Reshaping a minibinder against the CD45 phosphatase domain

The target is a tyrosine-protein phosphatase domain of human receptor-type tyrosine-protein phosphatase C, better known as CD45. The site combines a helical surface, where hydrophobic side chains lie among glutamates, with several neighboring loops.

Target sequence: FLAEFQSIPRVFSKFPIKEARKPFNQNKNRYVDILPYDYNRVELSEINGDAGSNYINASYIDGFKEPRKYIAAQGPRDETVDDFWRMIWEQKATVIVMVTRCEEGNRNKCAEYWPSMEEGTRAFGDVVVKINQHKRCPDYIIQKLNIVNKKEKATGREVTHIQFTSWPDHGVPEDPHLLLKLRRRVNAFSNFFSGPIVVHCSAGVGRTGTYIGIDAMLEGLEAENKVDVYGYVVKLRRQRCLMVQVEAQYILIHQALVEY

The binder has 78 residues, with two helices joined by a long loop.

Starting design: QRRRRRFSLEVLRTIRRSVQARWEQRQRRRAAGAGAGEESDDDDEESYSSQLNSYSEYNDRLFRRLKRRIERLIRRLQ

Predicted structure:
């Protein structure tokens, strides 16, 4: 008999969370209680020897037999947008999956950290981001961005930003096929040698954990014809707290598997 | 055109067992009087906790829909 979803610890106390709690990092966290573990946080290069410039609220997450396949991140705050793009550059990421709208109801969920088509190009610290394409689909927006670090003289890199726009303000999508379609589009833009897929919502745990859970379970299904959703959620929560935040999200992973 | 019909009866039965085990656990917690954790304050205070939905009728409806769908698929494959 498997342990129930609600018995899975929200935070694994044996994993230190020291960096996120340092005073100079506190304003970088969107939520005071959603913090990355030290052992698998994404560490940024320091800027000008500045202590704390190496911190971002983001965690490496293992996929199905694929170490560090994803980065689960909080949605950037206005104060951390430059850090977010520095992470994208340094991690060699080419795909960003955003599973939230910037505002939902009366609440800010994430900064709009990319330039509009009208603006065209904007610098975020040393990373210059140019938007080349914007395509609105019924349930998601695909944007093709070009990024370059102006201090490295490297050739630019294309980043595909896919924003899922149909997650309801409350609950979960009623039709799991929407998330399956999103996954198919995301996987079409991924290649074997690119960096981790960056996945975020607002806190980077609930919807983010749900998306990652669906992708990993489907990879396991295709590879070995086996699924263990409970076991994988335990593994996720050992890597970032509260991954798959509520029971409805846990159920949604099963719904996606059934409808695949 | 190929469709993604990769489910076998074995996989669907595994999912069904997992879903049933979760449903039974919910009923045991409900019978034992276990409550959800509490959270009274929301995002404006920079503290975050999910709203309690773990024992709501909403989740029960989701479980029942999932169970019905699994049973239909199993019948079609038998």
């Amino acid at each position: 008999f498997l342990a129930e979803f609600q018995s899975i610890p929200r935070v694994f106390s044996k994993f230190p969370i020291k960096e996120a709690r340092k005073p100079f990092n506190q304003n970088k966290n969107r939520y005071v209680d959603i913090l990355p573990y030290d052992y698998n946080r994404v560490e940024l290069s320091e800027i000008n020897g500045d202590a704390g410039s190496n911190y971002i609220n983001a965690s490496y997450i293992d996929g199905f037999k694929e170490p560090r396949k994803y980065i689960a991140a909080q949605g950037p705050r206005d104060e951390t947008v430059d850090d977010f793009w520095r992470m994208i550059w340094e991690q060699k990421a080419t795909v960003i999956v955003m599973v939230t709208r910037c505002e939902e109801g009366n609440r800010n969920k994430c900064a709009e950290y990319w330039p509009s088509m009208e603006e065209g190009t904007r610098a975020f610290g040393d990373v210059v981001v140019k938007i080349n394409q914007h395509k609105r689909c019924p349930d998601y927006i695909i944007q093709k961005l070009n990024i370059v670090n102006k201090k490295e003289k490297a050739t630019g890199r294309e980043v595909t930003h896919i924003q899922f726009t149909s997650w309801p303000d409350h609950g979960v999508p009623e039709d799991p096929h929407l998330l399956l379609k999103l996954r198919r589009r995301v996987n079409a833009f991924s290649n074997f040698f690119s960096g981790p897929i960056v996945v975020h919502c607002s806190a980077g745990v609930g919807r983010t954990g749900t998306y990652i859970g669906i992708d990993a379970m489907l990879e396991g299904l295709e590879a070995e014809n086996k699924v263990d959703v409970y076991g994988y959620v335990v593994k996720l929560r050992r890597q970032r707290c509260l991954m798959v935040q509520v029971e409805a999200q846990y159920i949604l992973i099963h719904q996606a598997l059934v409808e695949y | 055109q190929r469709r993604r019909r990769r489910f076998s009866l074995e996989v669907l039965r595994t999912i069904r067992r997992s879903v049933q085990a979760r449903w039974e656990q919910r009923q045991r917690r409900r019978a034992a009087g276990a409550g959800a954790g509490e959270e009274s304050d929301d995002d404006d205070e920079e503290s975050y906790s999910s709203q309690l939905n773990s024992y709501s009728e909403y989740n029960d409806r989701l479980f029942r829909r999932l169970k019905r769908r699994i049973e239909r698929l199993i019948r079609r494959l038998q």

All structures here are predicted, and the effect of each sequence change is inferred from the modelled interface rather than measured. Each trial makes two substitutions in the current lead, the best binder so far.

Trial 1 applies Phe7Lys in the first helix and Leu66Trp in the second. Phe7 rests on target Leu221, Leu257 and Val258, and Leu66 on target His254, Gln255 and Val258. The pair is predicted to bind far worse, and no reliable pose emerges. A charge on a hydrophobic patch or an oversized ring could each be responsible.

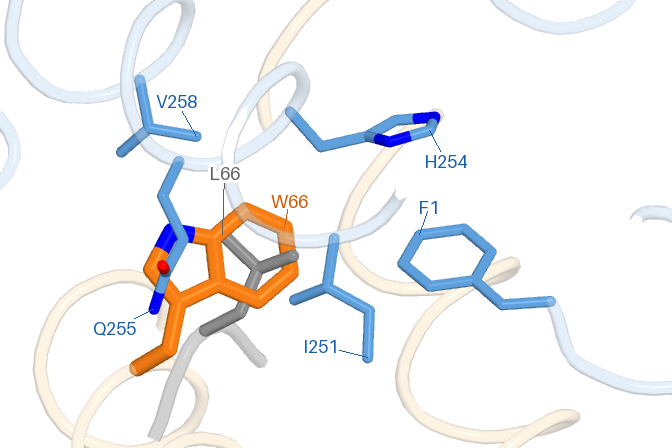
Leu66Trp beside target His254, Gln255 and Val258, with the old side chain gray, the new one orange and target residues blue. The close-ups each come from a single predicted structure, whose polar contacts are dashed; a bond that most other predictions lack is treated as absent in the text.

Trial 2 pairs Gln25Gly with Leu62Tyr. Gln25, in the first helix, touches target Glu4, while Leu62, in the second, meets target Ala248 and Ile251. Predicted binding is reduced. The binder cannot be placed with confidence, so explanations are tentative: glycine may loosen the helix, or tyrosine may crowd the space leucine fills.

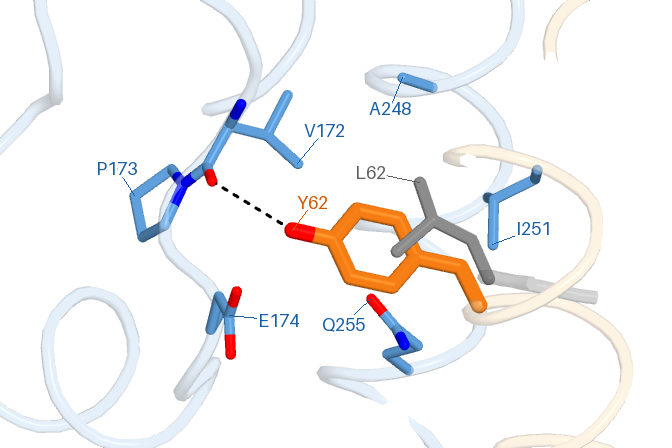
Leu62Tyr near target Ala248, Ile251 and Gln255.

Trial 3 makes Ala21Ser and Arg29Asn in the first helix. Ala21 touches target Phe1, and Arg29 forms a salt bridge with target Glu4 and a hydrogen bond with target Gln6. The substitutions are predicted to be tolerated but are not kept. In a shifted pose, Ser21 has no steady partner and Asn29 only grazes Gln6, suggesting that the original contacts are dispensable.

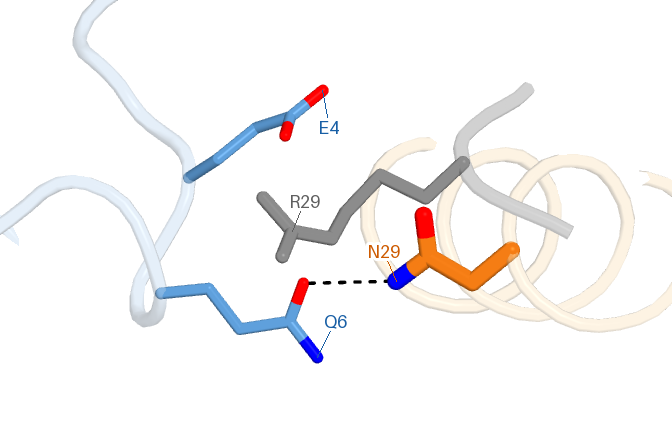
Arg29Asn with target Glu4 and Gln6.

Trial 4 combines Ser54His, at a loop position without steady contact, with Phe63His, where the second helix lies against target Glu247 and Ile251. Predicted binding is essentially unchanged, and the lead stays. His63 keeps Ile251 and hydrogen-bonds to Glu247, while binder Asn59 loses its own bond to that glutamate. Gains and losses across the shifted interface may cancel.

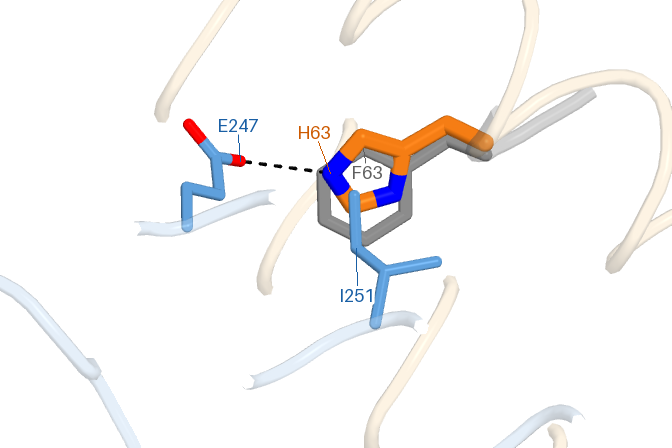
Phe63His with target Glu247 and Ile251.

Trial 5 tries Arg3His and Phe63Trp. Arg3, early in the first helix, has no steady partner, and Phe63 sits on target Glu247 and Ile251. This design is predicted to bind better and becomes the current lead. As the pose shifts, Trp63 retains both contacts, hydrogen-bonds to Glu247 and reaches target Tyr250, while His3 brushes target Tyr260. The broader ring is a plausible contributor, though neither substitution is tested alone.

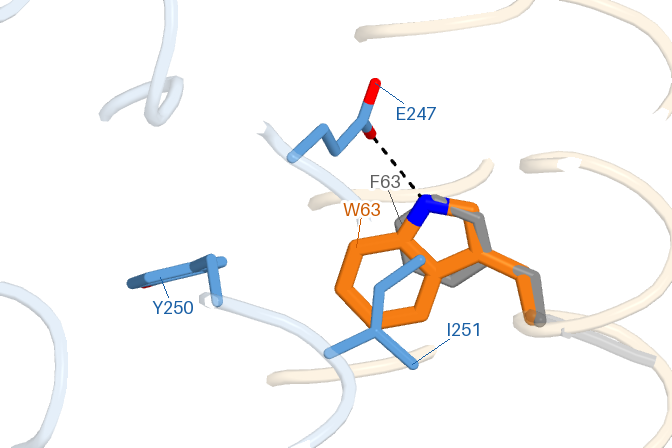
Phe63Trp among target Glu247, Tyr250 and Ile251.

Trial 6 introduces Arg5Val and Asn59Arg. Arg5 skims target Glu222 and Tyr260, whereas Asn59, in the second helix, lies against target Glu247 and hydrogen-bonds to it. The variant scores far below the current lead and has no dependable pose. Arginine might seem a natural partner for glutamate, but it may be too long for this position.

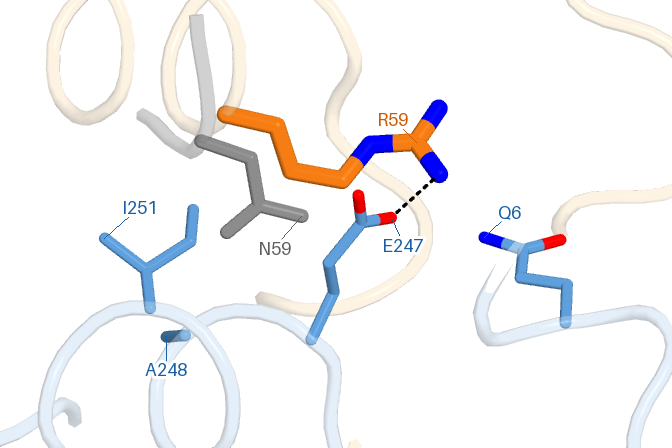
Asn59Arg near target Glu247, Ala248 and Ile251.

Trial 7 makes Gln25Trp and Tyr58Ile. Gln25 touches target Glu4 and bonds to its backbone. Tyr58, in the second helix, rests on target Gly171 and Ala248 and hydrogen-bonds to the backbone of target Val172. The combination is predicted to be damaging. Trp25 still touches Glu4, but Ile58 has no steady contact and binder Leu62 leaves Ala248. Isoleucine lacks tyrosine's reach and hydroxyl, which probably matters here.

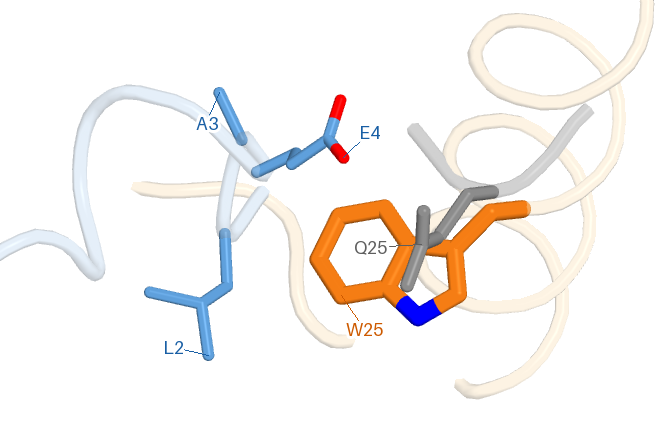
Gln25Trp beside target Leu2, Ala3 and Glu4, with the old binder laid onto the new pose.

Trial 8 alters the loop with Glu46Gln and Ser47Arg. Glu46 pairs backbone to backbone with target Val32, and Ser47 hydrogen-bonds to target Asp33. Predicted binding stays about level, so neither is kept. The backbone bond survives, as it needs no particular side chain. Arg47 lies against Val32 and Asp33, perhaps offsetting the lost serine bond.

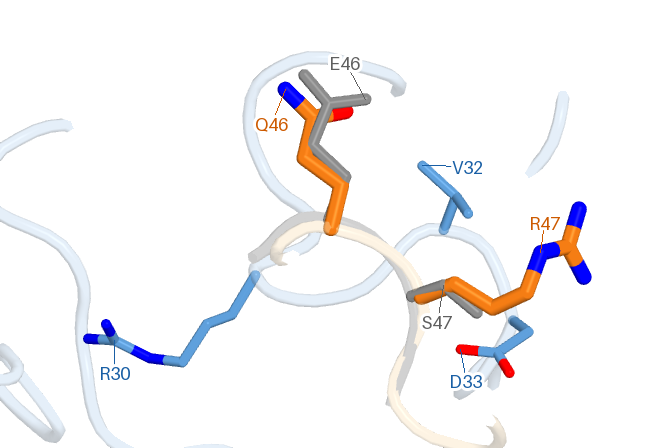
Glu46Gln and Ser47Arg with target Arg30, Val32 and Asp33.

Trial 9 tests Arg4Lys and Leu66Val. Arg4 grazes target Tyr260, and Leu66 spans target His254, Gln255 and Val258. The design is predicted to bind worse. Lys4 has no steady contact and Val66 retains only Gln255. Shorter reach at position 66 may contribute, although nearby binder residues pick up contacts with His254 and Val258.

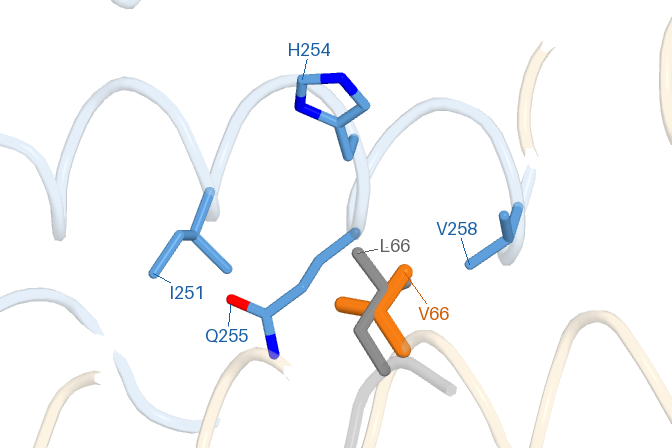
Leu66Val beside target His254, Gln255 and Val258.

Trial 10 brings Arg5Met and Tyr48Leu. Arg5 lightly touches target Glu222 and Tyr260. Tyr48, in the loop, nestles among target Tyr31, Ile34, Ala203, Val205 and Gln245, hydrogen-bonding to Gln245 and, through its backbone, to target Asp33. Predicted binding is reduced. Met5 finds no steady partner and Leu48 scarcely reaches Gln245, suggesting that this pocket needs more than a small hydrophobic side chain.

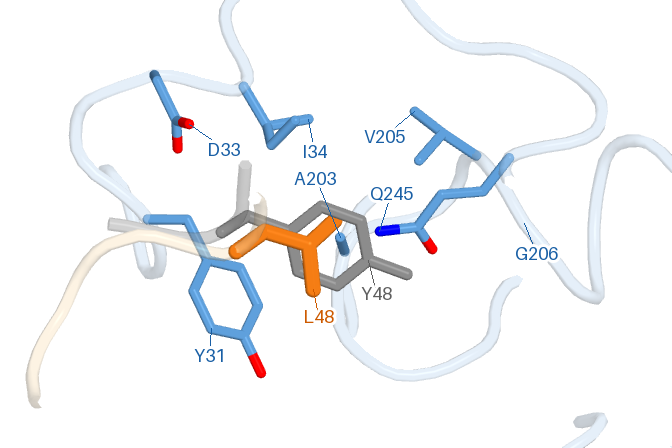
Tyr48Leu among target Tyr31, Ile34, Ala203, Val205 and Gln245.

Trial 11 makes Arg22Ile in the first helix and Leu73Arg in the second. Arg22 lies against target Tyr250, and Leu73 just reaches target Val258. The pair scores above the current lead and replaces it. In the shifted pose, Ile22 grazes target Leu2 and Arg73 hydrogen-bonds to the backbone of Val258. Arginine suits the exposed carbonyls near a helix end, which may help, but the credit cannot be divided.

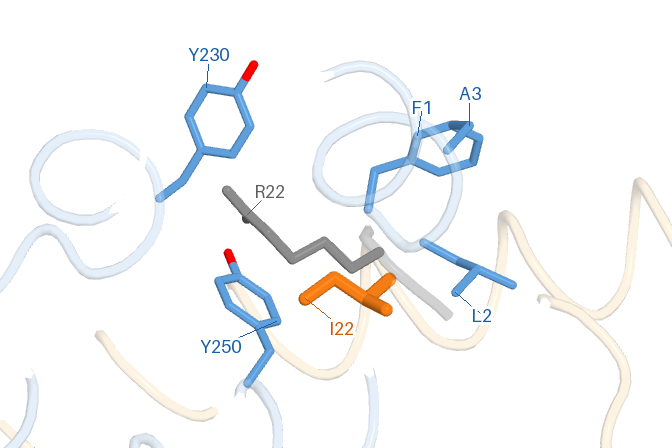
Arg22Ile near target Phe1, Leu2 and Tyr250.

Trial 12 pairs Asp43Glu, at a loop position with no steady partner, with Leu66Val. Leu66 still covers target His254, Gln255 and Val258. Predicted binding is about unchanged, and the lead stands. Glu43 stays unengaged, Val66 keeps only Gln255, and binder Trp63 reaches His254. These contacts resemble those of trial 9 and do not explain the milder outcome.

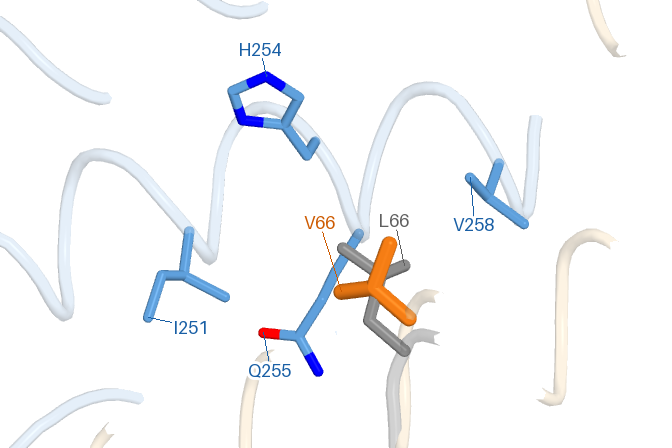
Leu66Val with target Ile251, His254, Gln255 and Val258.

Trial 13 combines Gln25Gly and Glu45Arg. Gln25 now lacks a steady contact, while Glu45, in the loop, touches target Tyr31. The pair is predicted to be tolerated and is not carried forward. Gly25 brushes target Glu4 and Arg45 forms a salt bridge with target Asp33. The pose also shifts, costing binder Trp63 its bond to target Glu247 and its contact with target Tyr250, possibly an even trade. Tolerance of glycine here points toward Leu62Tyr as the problem in trial 2, though the leads differ.

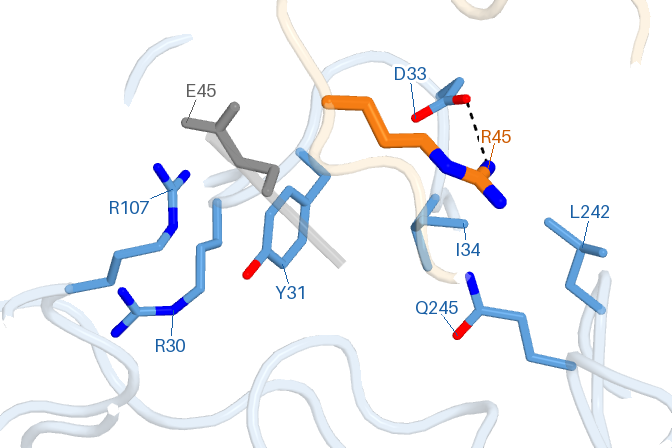
Glu45Arg near target Arg30, Tyr31 and Asp33.

Trial 14 tries Gln25Leu and Ser54Thr, replacing two residues without steady target contacts. It scores about level with the current lead, which stays. With a shift in pose, Leu25 meets target Glu4 and Thr54 meets target Gln6, so extra packing on this polar edge seems to add little.

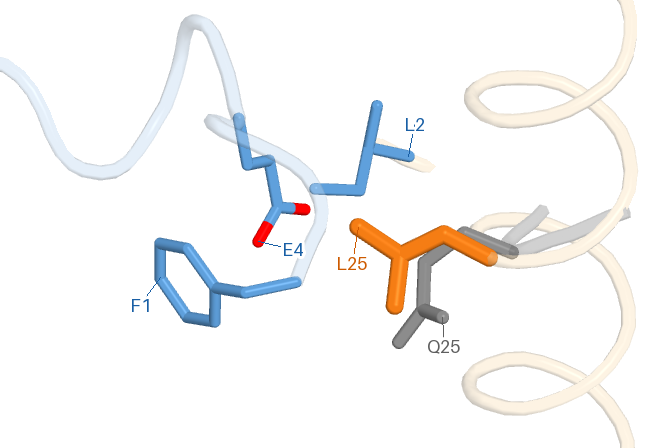
Gln25Leu beside target Phe1, Leu2 and Glu4.

Trial 15 makes Arg28Gln and Trp63Leu. Arg28, in the first helix, has no steady partner. Trp63 hydrogen-bonds to target Glu247 and covers target Tyr250 and Ile251. Predicted binding is improved, and both substitutions are kept. Gln28 remains unengaged and Leu63 touches only Ile251, but the pose shifts: binder Val11 reaches target Val227, and binder Ile15 and Ser18 engage target His254. A smaller side chain may let the first helix settle in this lead, although an effect of Arg28Gln cannot be excluded.

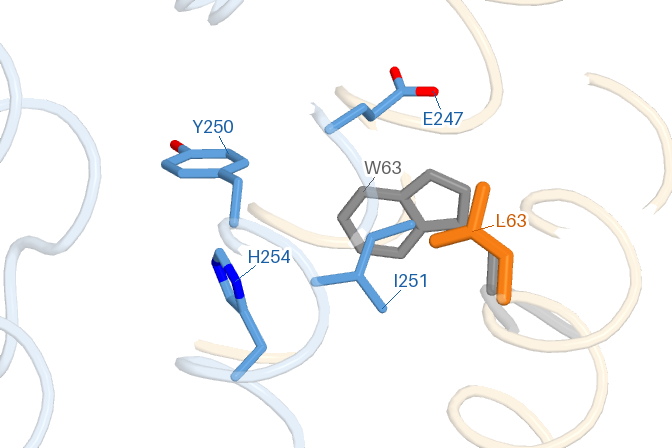
Trp63Leu among target Glu247, Tyr250, Ile251 and His254.

This last design is the best overall and is predicted to bind far better than the start. It carries Arg3His, Arg22Ile, Arg28Gln, Phe63Leu and Leu73Arg.

Final design: QRHRRRFSLEVLRTIRRSVQAIWEQRQQRRAAGAGAGEESDDDDEESYSSQLNSYSEYNDRLLRRLKRRIERRIRRLQ

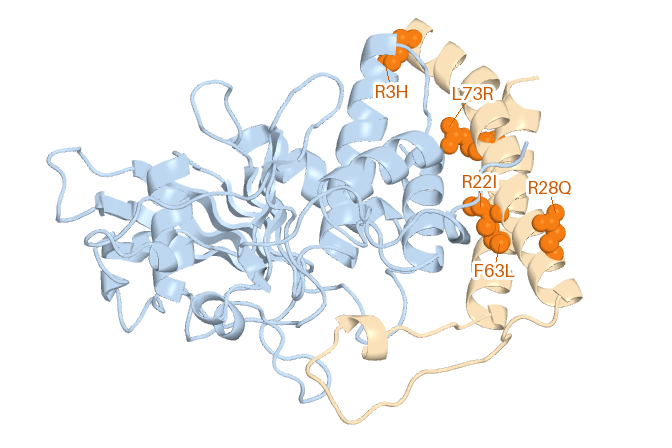
The final complex, with the target pale blue, the binder pale orange and side chains that differ from the start as orange spheres.

The predictions favor a binder that covers the target's helical surface with hydrophobic side chains. Binder Phe7, Val11 and Ile15 lie along target Leu221, Val227, Leu257 and Val258, while binder Leu62, Leu63 and Leu66 follow the target helix from Ala248 to Val258. Position 63 accepts several side chains, all touching target Ile251, and leucine is the safest choice tried at 62 and 66. Around this core sit polar partners: binder Ser18 for target His254, Arg26 and a compact Asn59 for target Glu247, and Arg65, Arg69 and Arg73 for target Glu174, Glu259 and the Val258 backbone. Against the target's loops, the models favor tyrosines at binder positions 48 and 58, each offering a ring and a hydrogen bond.

Because substitutions come in pairs, the warnings are provisional. The predictions argue against combining a charge at binder position 7 with a bulky ring at 66, against arginine at 59 or tyrosine at 62, and against trading either anchoring tyrosine for an aliphatic residue. Added contacts at the edge, even a salt bridge, bring no clear predicted gain.